A minibinder against an Immunity protein 35 domain protein from Spirosoma

The surface covered by this binder was a groove-like patch built from one helix, two glycine-containing loops and part of a further helix. It belonged to an Immunity protein 35 domain-containing protein from the bacterium Spirosoma, of which the sequence below may be a single domain. Nothing described here was made or tested in a laboratory: the structures are models, and every statement about binding is a prediction.

Target sequence: MLTFESARELAQSYIHKMNENHVDYDPVYLSYLRRNDPTYTQVKTTLVLTDSQEESFGWIFFYNSKEFLETGNLSYALGGNSPIIINKQTGELWETGTAHPVEYYIEKYKAKIKTV

Starting binder sequence: MTKEEFLERLAYGIEEAERILDSLADSGDDAAAIRVVAKFLYRSMKEEFEEFDDDELSEEEREEIFASAFKEMVDEVVERLRRRR

Co-folded model of the target and the binder:
Amino acid sequence: MLTFESARELAQSYIHKMNENHVDYDPVYLSYLRRNDPTYTQVKTTLVLTDSQEESFGWIFFYNSKEFLETGNLSYALGGNSPIIINKQTGELWETGTAHPVEYYIEKYKAKIKTV
Amino acid sequence: MTKEEFLERLAYGIEEAERILDSLADSGDDAAAIRVVAKFLYRSMKEEFEEFDDDELSEEEREEIFASAFKEMVDEVVERLRRRR
């Protein structure tokens, strides 16, 4: 069974590997972004863990852009949440999503780990 | 899921996009606010799109539905911001 610190290290390692920039290369997405800012260029962000939430199965780790947290500059803002679930018994990492409230993903994960 | 189910599942994303826009409307940078909301909408819709597998539609047809819906939602966000002015 993982400690909180070990789970946090797993989450930290995962967010260091994330690359938000892939959505910025989609031509449909880029065309709409540039309608109101024709000079828009993609910026790189550094993801850092912020808050955590304890659950029966382990923890949920939230994250944000370090640059946005330090400056308030919207160019660095993330477009939504995708907190990370870490299972304390298995060490499984499960990334949630952005389309639903976090409670939706918590219940979805609980159902997932109960199935055979 | 079907096309109808895909479009219905976007309701939370639309509501949340409007909340995000309202929180950013006084930022003084409308282009940046629209960018944040558009990124949220794209990520939210893409998540639901990955479950959109209507057997009666080709991949091309599903992609057209996605692109059309995304365009409409971003246009609505832009229009909402204009109405606040």

On the target, the patch comprised the helix from V28 to R35 with the loop residues N36, D37 and Y40 beyond it, the stretch from L74 to G80, the loop from G97 to P101, and Y105 and K108. The 85-residue binder was a bundle of three helices. Its second helix supplied most of the contacts, the first reached target L74 and the A99 to P101 loop, and the third lay against target Y32. Each mutant below was compared with the parent, meaning the best design up to that point.

1. The first mutant combined R35Y and K39R, both on the binder's second helix. R35 had formed a salt bridge with target D37, a hydrogen bond to S75 and packing against L33 and Y40, while K39 had packed on Y29 and G79. The call on the pair was probably looser than the parent, which was kept. The new side chains could not be placed reliably. Tyrosine cannot replace the positive charge facing D37, a likely cost, though the two mutations were not separated.

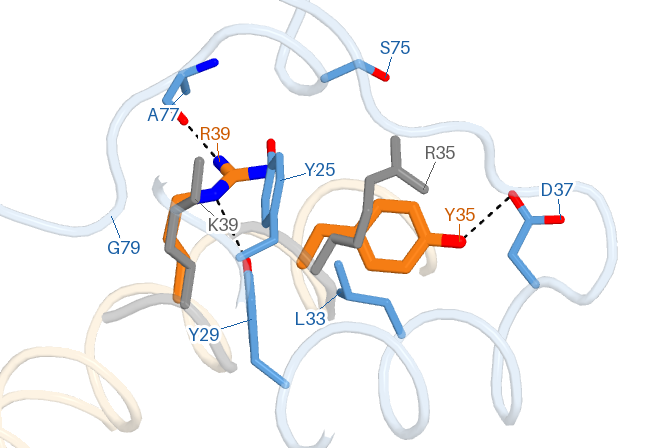
R35Y and K39R, old side chains in gray and new ones in orange, with target residues Y25, Y29, L33, D37, S75, A77 and G79 in blue. Here and below, any dashes link polar atoms that lie close in one sampled model; the text counts only contacts that most of the models share.

2. Next came S to I at position 44, on the second helix, where the serine had packed against target A99. Of the two, parent and S44I, the better predicted binder was neither, and the parent stayed. I44 still packed on A99, while the neighboring binder residue R43 lost its hydrogen bond to target S82. A greasy side chain next to an alanine is reasonable chemistry, but it brought no visible advantage.

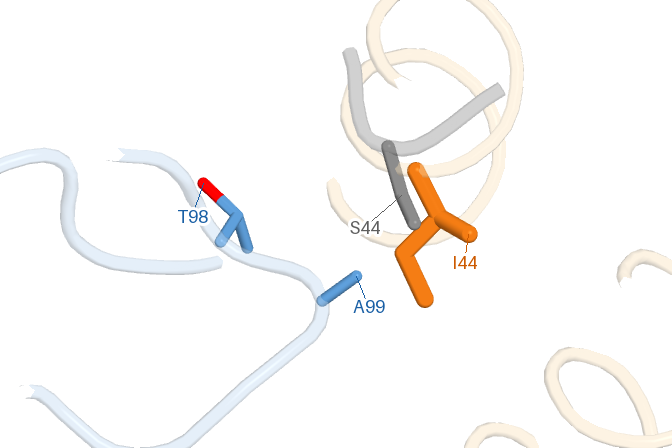
S44I, with target residues T98 and A99.

3. R to V at position 9 altered the first helix, where the arginine had hydrogen-bonded to target Y104. In the computational screen, this mutation was predicted to leave binding unchanged, so it was not carried forward. V9 made no lasting contact with the target. The lost hydrogen bond had probably contributed little.

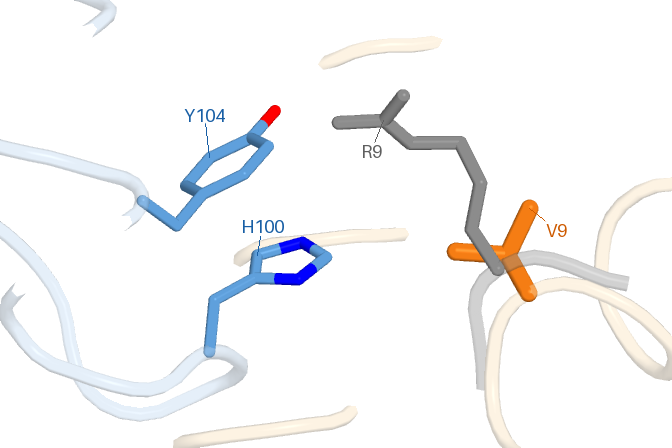
R9V, with target residues H100 and Y104.

4. Y to H at position 42 changed a second-helix side chain that had packed on target V23, D26 and Y29 and hydrogen-bonded to D26. Predicted binding for the mutant came out at parity with the parent, which remained in place. H42 kept the hydrogen bond to D26 and the packing on D26 and Y29, but lost V23. Histidine is also aromatic and polar, which may be why the swap was tolerated.

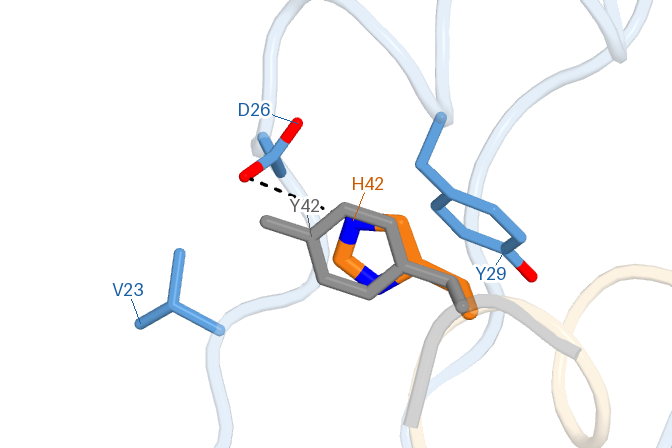
Y42H, with target residues V23, D26 and Y29.

5. Position 9 was mutated again, this time R to G, removing the side chain that had reached target Y104. The mutant was flagged as probably indistinguishable from the parent, and the parent was retained. G9 had no steady contact with the target. Like valine, glycine cannot make a side-chain hydrogen bond, so the result again suggests that the bond to Y104 was dispensable.

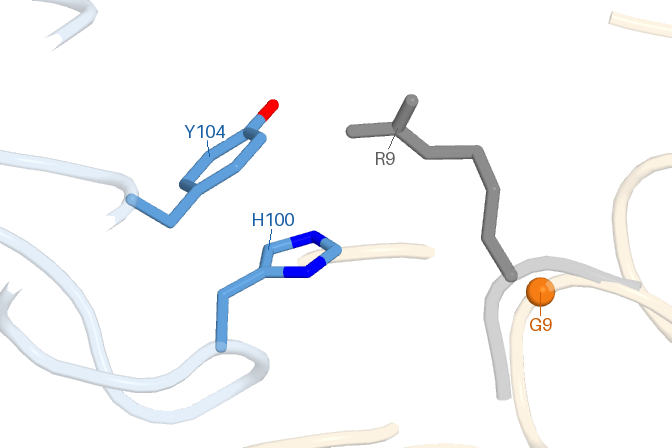
R9G, with target residues H100 and Y104.

6. S to Y at position 44 put a large aromatic ring where the small serine had packed on target A99. Of the two, the better binder was predicted to be the parent, which was kept. Y44 still packed on A99, but the binder's own Y12 lost its contacts with A99, H100 and P101. The likely reason is size: the new ring appears to have displaced Y12 from this loop.

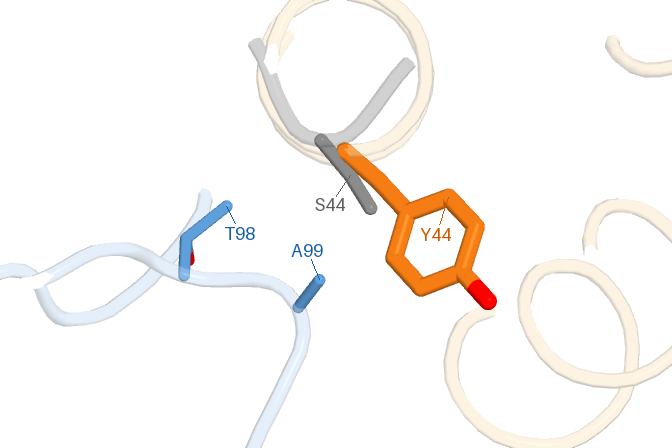
S44Y, with target residues T98 and A99.

7. Two second-helix mutations came together here, F40S and E47W. F40 had packed on target G79, G80 and T98. E47 had packed on G97, A99 and Y105, with hydrogen bonds to the backbone of T98 and A99 and to Y105. The pair was predicted to weaken binding, and the parent stayed. Neither new side chain had a dependable position. Serine gives up a large hydrophobic surface and tryptophan gives up a carboxylate, so either could have been costly.

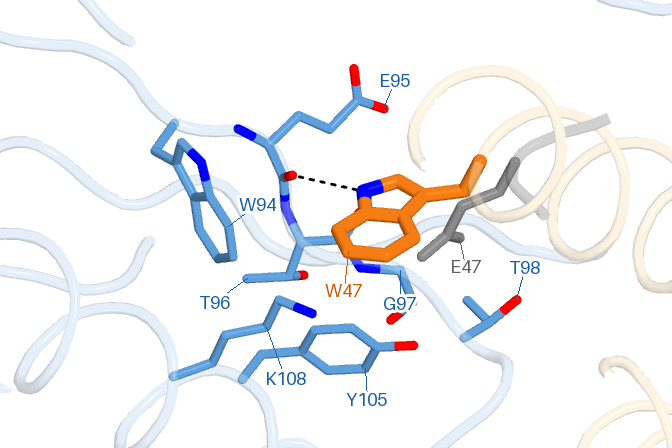
E47W, with target residues W94, E95, T96, G97, T98, Y105 and K108.

8. R to F at position 43 replaced the second-helix arginine that had hydrogen-bonded to target S82. The examination of predicted binding ended in parity with the parent, which was not replaced. F43 made only slight contact with G80 and T98, and binder S44 no longer packed on A99. The aromatic ring seems to have found little surface to cover, while the lost hydrogen bond was apparently not critical.

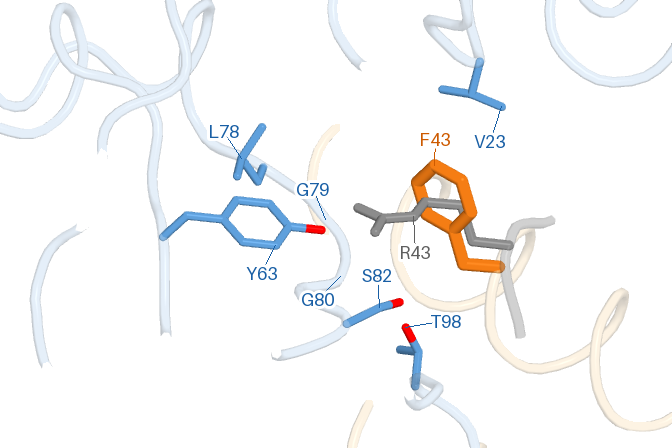
R43F, with target residues V23, Y63, L78, G79, G80, S82 and T98.

9. S to K at position 44 introduced a long, positively charged side chain where serine had packed on target A99. The verdict was probably looser than the parent, and the mutation was dropped. The model gave no trustworthy placement for K44. Size and charge both suit a small nonpolar neighbor such as A99 poorly, which is the simplest explanation.

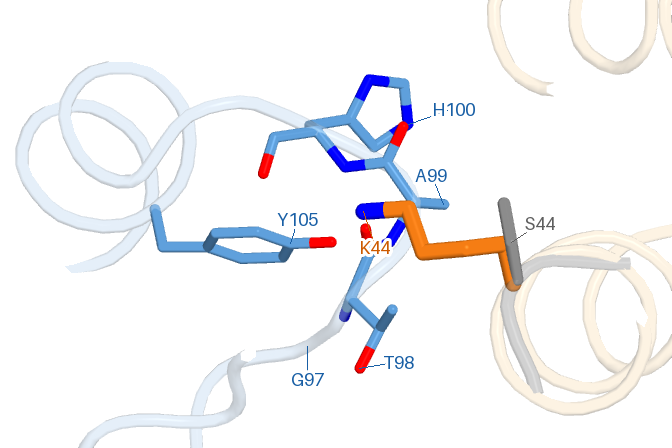
S44K, the mutant laid onto the earlier design's pose, with target residues G97, T98, A99, H100 and Y105.

10. This mutant joined Y42I on the second helix to K71I on the third. Y42 had packed on target V23, D26 and Y29 and hydrogen-bonded to D26; K71 had packed on Y32. Of parent and mutant, neither was predicted to be the better binder, so the parent stayed. I42 packed on V23, D26, V28 and Y29, and I71 still met Y32. Binder E47 and E48 lost their packing on A99. Added hydrophobic contact may have offset those losses.

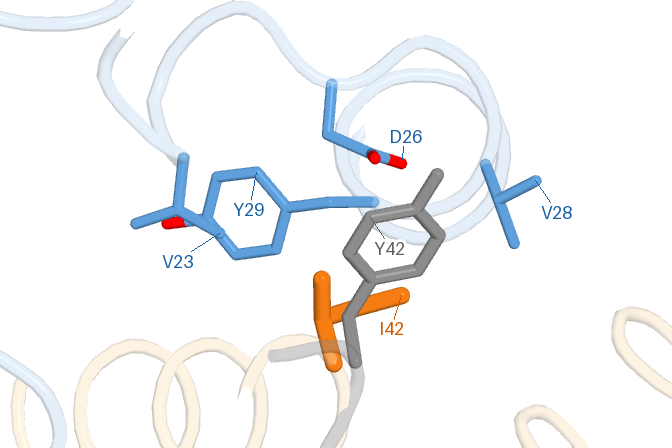
Y42I, with target residues V23, D26, V28 and Y29.

11. F to L at position 70 trimmed a third-helix side chain that had packed on target V28, Y29 and Y32. It was predicted to leave binding unchanged, and the parent was kept. L70 touched only Y32, although the backbone of binder A67 gained a hydrogen bond to the same tyrosine. Leucine is still hydrophobic, which probably preserved enough of the contact.

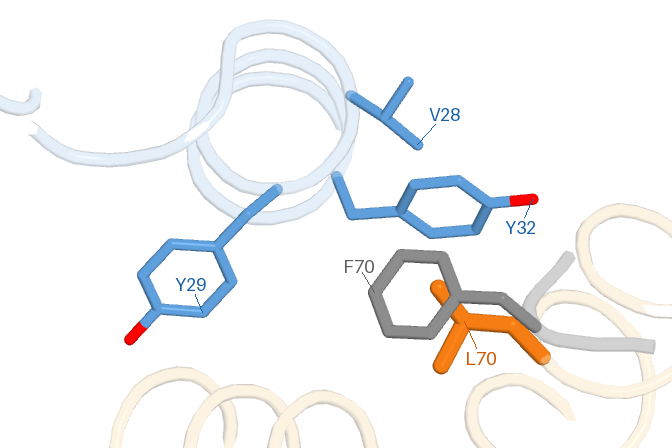
F70L, with target residues V28, Y29 and Y32.

12. R to S at position 43 returned to the second-helix arginine whose hydrogen bond went to target S82. The result was a predicted gain over the parent, and R43S was carried forward. S43 packed on and hydrogen-bonded to T98. The backbone of binder S44 also hydrogen-bonded to T98, and S44 packed there instead of on A99. A small polar side chain probably suits the polar T98 at close range.

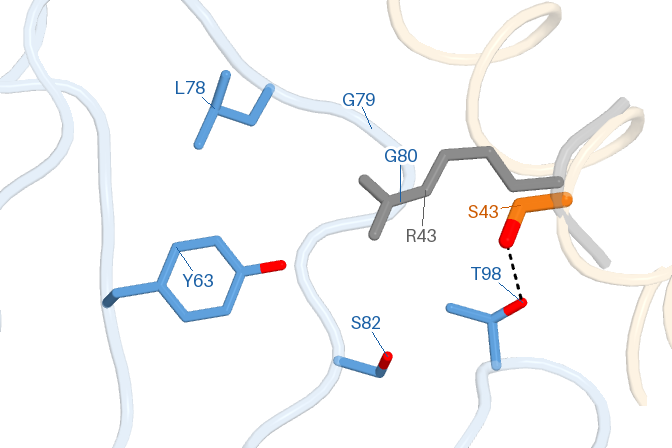
R43S, with target residues Y63, L78, G79, G80, S82 and T98.

13. With R43S in the parent, Y12I on the first helix and E51S on the second were tried together. Y12 had packed on target A99, H100 and P101, whereas E51 only grazed K108 in this parent. The flag read probably much looser than the parent, which was retained. Neither replacement had a reliable pose. Losing the aromatic ring over the loop may have mattered most, but the pair leaves that unproven.

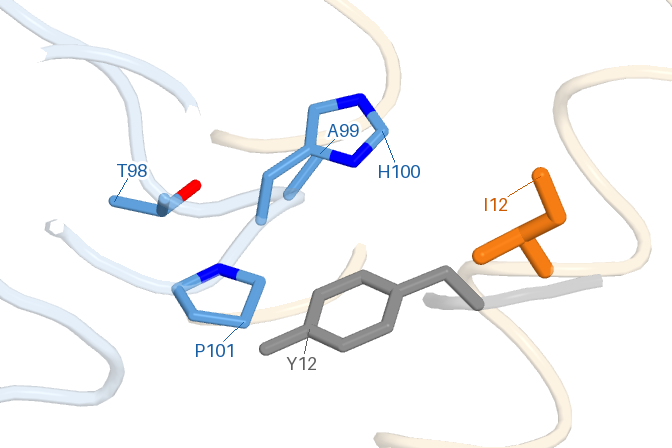
Y12I, with target residues T98, A99, H100 and P101.

14. A to E at position 38 lengthened a second-helix side chain that had made only faint contact with target Y29 and L33. Of the two, the mutant was the better binder by prediction, and A38E joined R43S in the parent. E38 packed on L33 and hydrogen-bonded to N36. Binder Y42 and F66 now packed on Y32, though Y42 lost its hydrogen bond to D26. A longer, polar side chain could reach N36 where alanine could not.

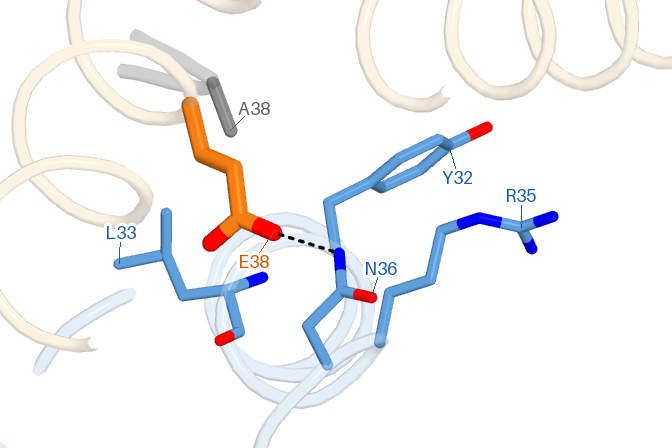
A38E, with target residues Y32, L33, R35 and N36.

15. Y42N and K71H were made together in the new parent. There, Y42 packed on target Y29 and Y32, while K71 packed on target R35 despite their like charges. The pair was predicted to weaken binding greatly, and the parent stayed. N42 kept only Y29, and H71 packed on Y32. Binder R35 lost its salt bridge with D37, and E38 lost both L33 and N36. Asparagine offers far less surface than tyrosine, a plausible but not isolated cause.

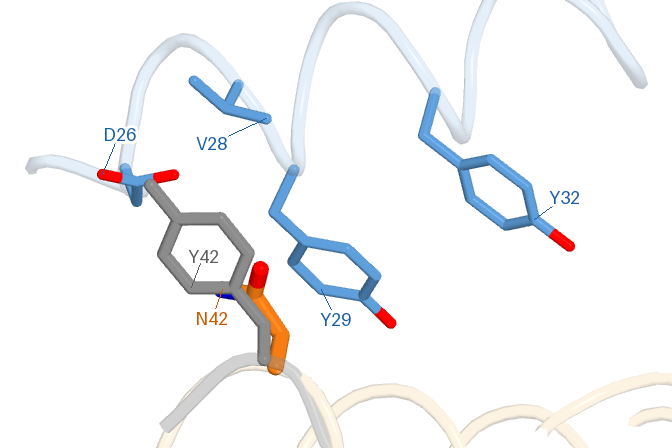
Y42N, with target residues D26, V28, Y29 and Y32.

16. A to Q at position 32 enlarged a second-helix alanine that had packed on target L74. Predicted binding showed a large loss relative to the parent, which was kept. Q32 packed on L74 and S75, but binder E38 lost its contacts with L33 and N36, and K39 lost L33. The bulkier, polar side chain probably fitted poorly beside L74 and disturbed its neighbors.

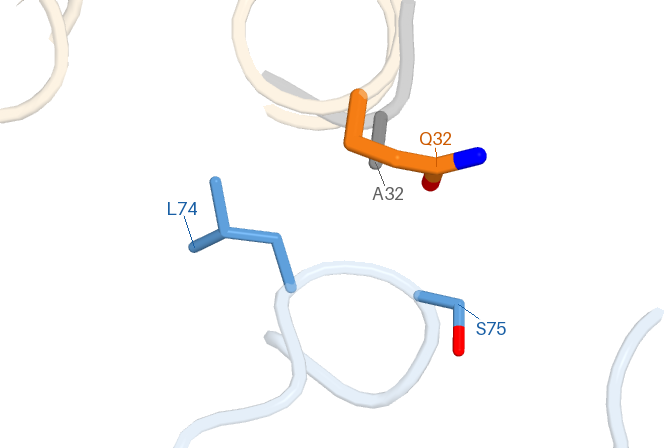
A32Q, with target residues L74 and S75.

17. A to G at position 17 fell on the first helix, at a residue with no steady target contact. The mutant was flagged as probably indistinguishable from the parent, and the parent remained. G17 made no steady contact either, so there was little at the interface for the change to disturb.

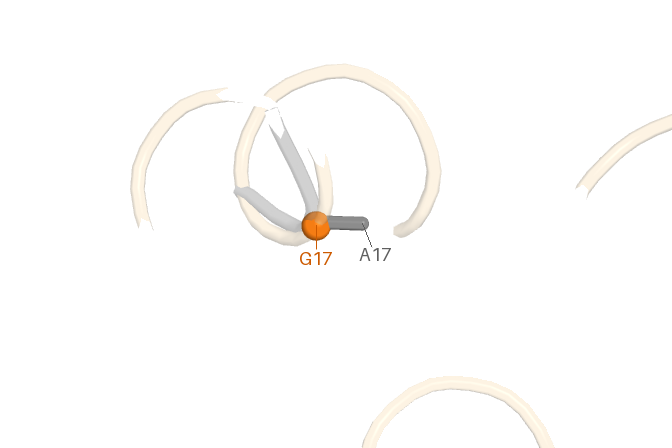
A17G, where no target residue is close enough to be drawn.

18. E to K at position 47 reversed the charge of a second-helix residue that had packed on target A99 and Y105 and hydrogen-bonded to Y105 and to the backbone of T98 and A99. The better binder of the two was predicted to be the parent, by a wide margin, and it was retained. K47 could not be placed with confidence. Lysine cannot stand in for a carboxylate as a hydrogen-bond acceptor, which probably explains much of the loss.

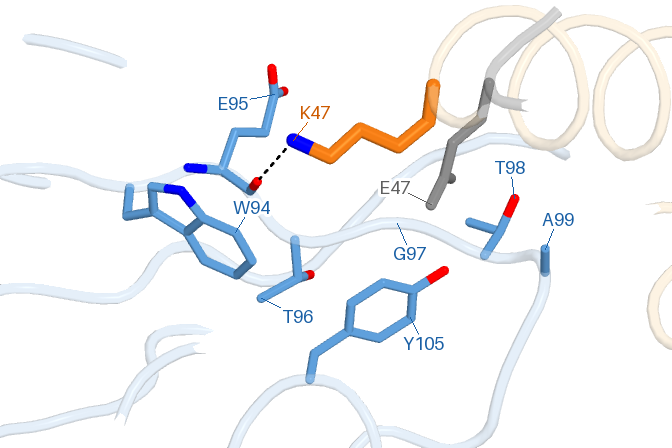
E47K, with target residues W94, E95, T96, G97, T98, A99 and Y105.

19. F6L and G13P, both on the first helix, were introduced together; neither original residue had a steady target contact. The pair was predicted to strengthen binding, and both mutations were carried forward. L6 still made no steady contact, but P13 packed on A99. Binder S44 also packed on A99 and hydrogen-bonded to both the backbone and the side chain of T98. Proline's added nonpolar surface may have helped, but the contribution of F6L is unknown.

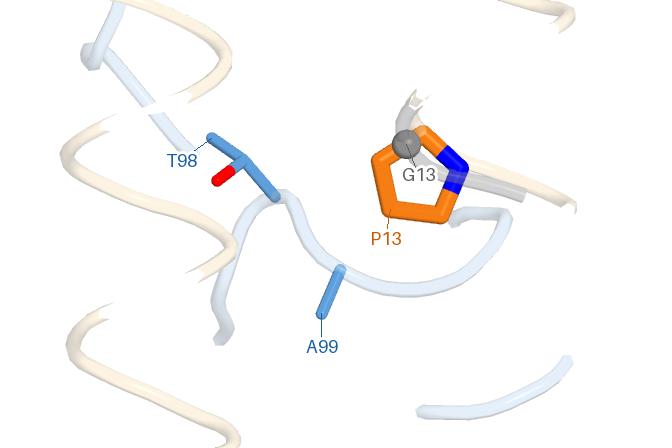
G13P, with target residues T98 and A99.

The best design overall was this last mutant, carrying R43S, A38E, F6L and G13P. It was predicted to bind far better than the starting design, and its modelled interface was confident.

Final binder sequence: MTKEELLERLAYPIEEAERILDSLADSGDDAAAIRVVEKFLYSSMKEEFEEFDDDELSEEEREEIFASAFKEMVDEVVERLRRRR

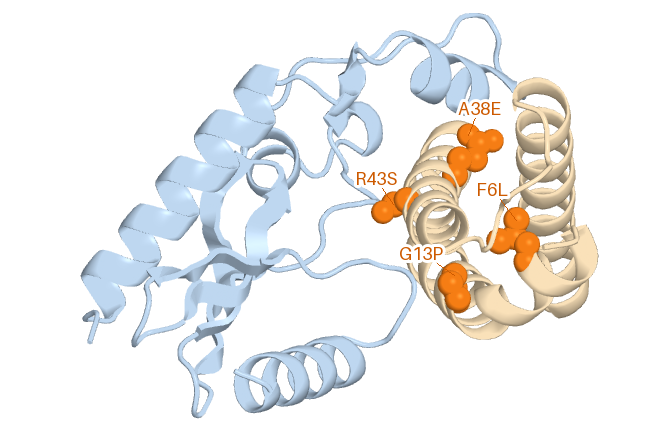
The whole final complex, with the target in pale blue, the binder in pale orange and the side chains that differ from the start as orange spheres.

What this target wanted, as far as the predictions go, was a second helix with small side chains where it ran close and charged or polar ones where partners were within reach. Near the T98 and A99 loop, they favored serine at position 43 and a small residue at 44; isoleucine was tolerated at 44, but tyrosine and lysine were not. Position 47 favored glutamate, and lysine there was the clearest thing to avoid. Position 38 favored glutamate, reaching target L33 and N36, and position 32 favored alanine against L74 over the larger, polar glutamine.

Other lessons are less certain because mutations came in pairs. The losses were consistent with keeping an aromatic residue at 12 over A99, H100 and P101, a basic one at 35 facing D37, and a large hydrophobic one at 40. Position 42 accepted histidine, and isoleucine in company with K71I, but asparagine is best avoided until tested without K71H. Position 70 needed only a hydrophobic side chain, phenylalanine or leucine. Proline at 13 was favored only alongside F6L. Positions 9 and 17 appeared free to vary, at least among the changes tried.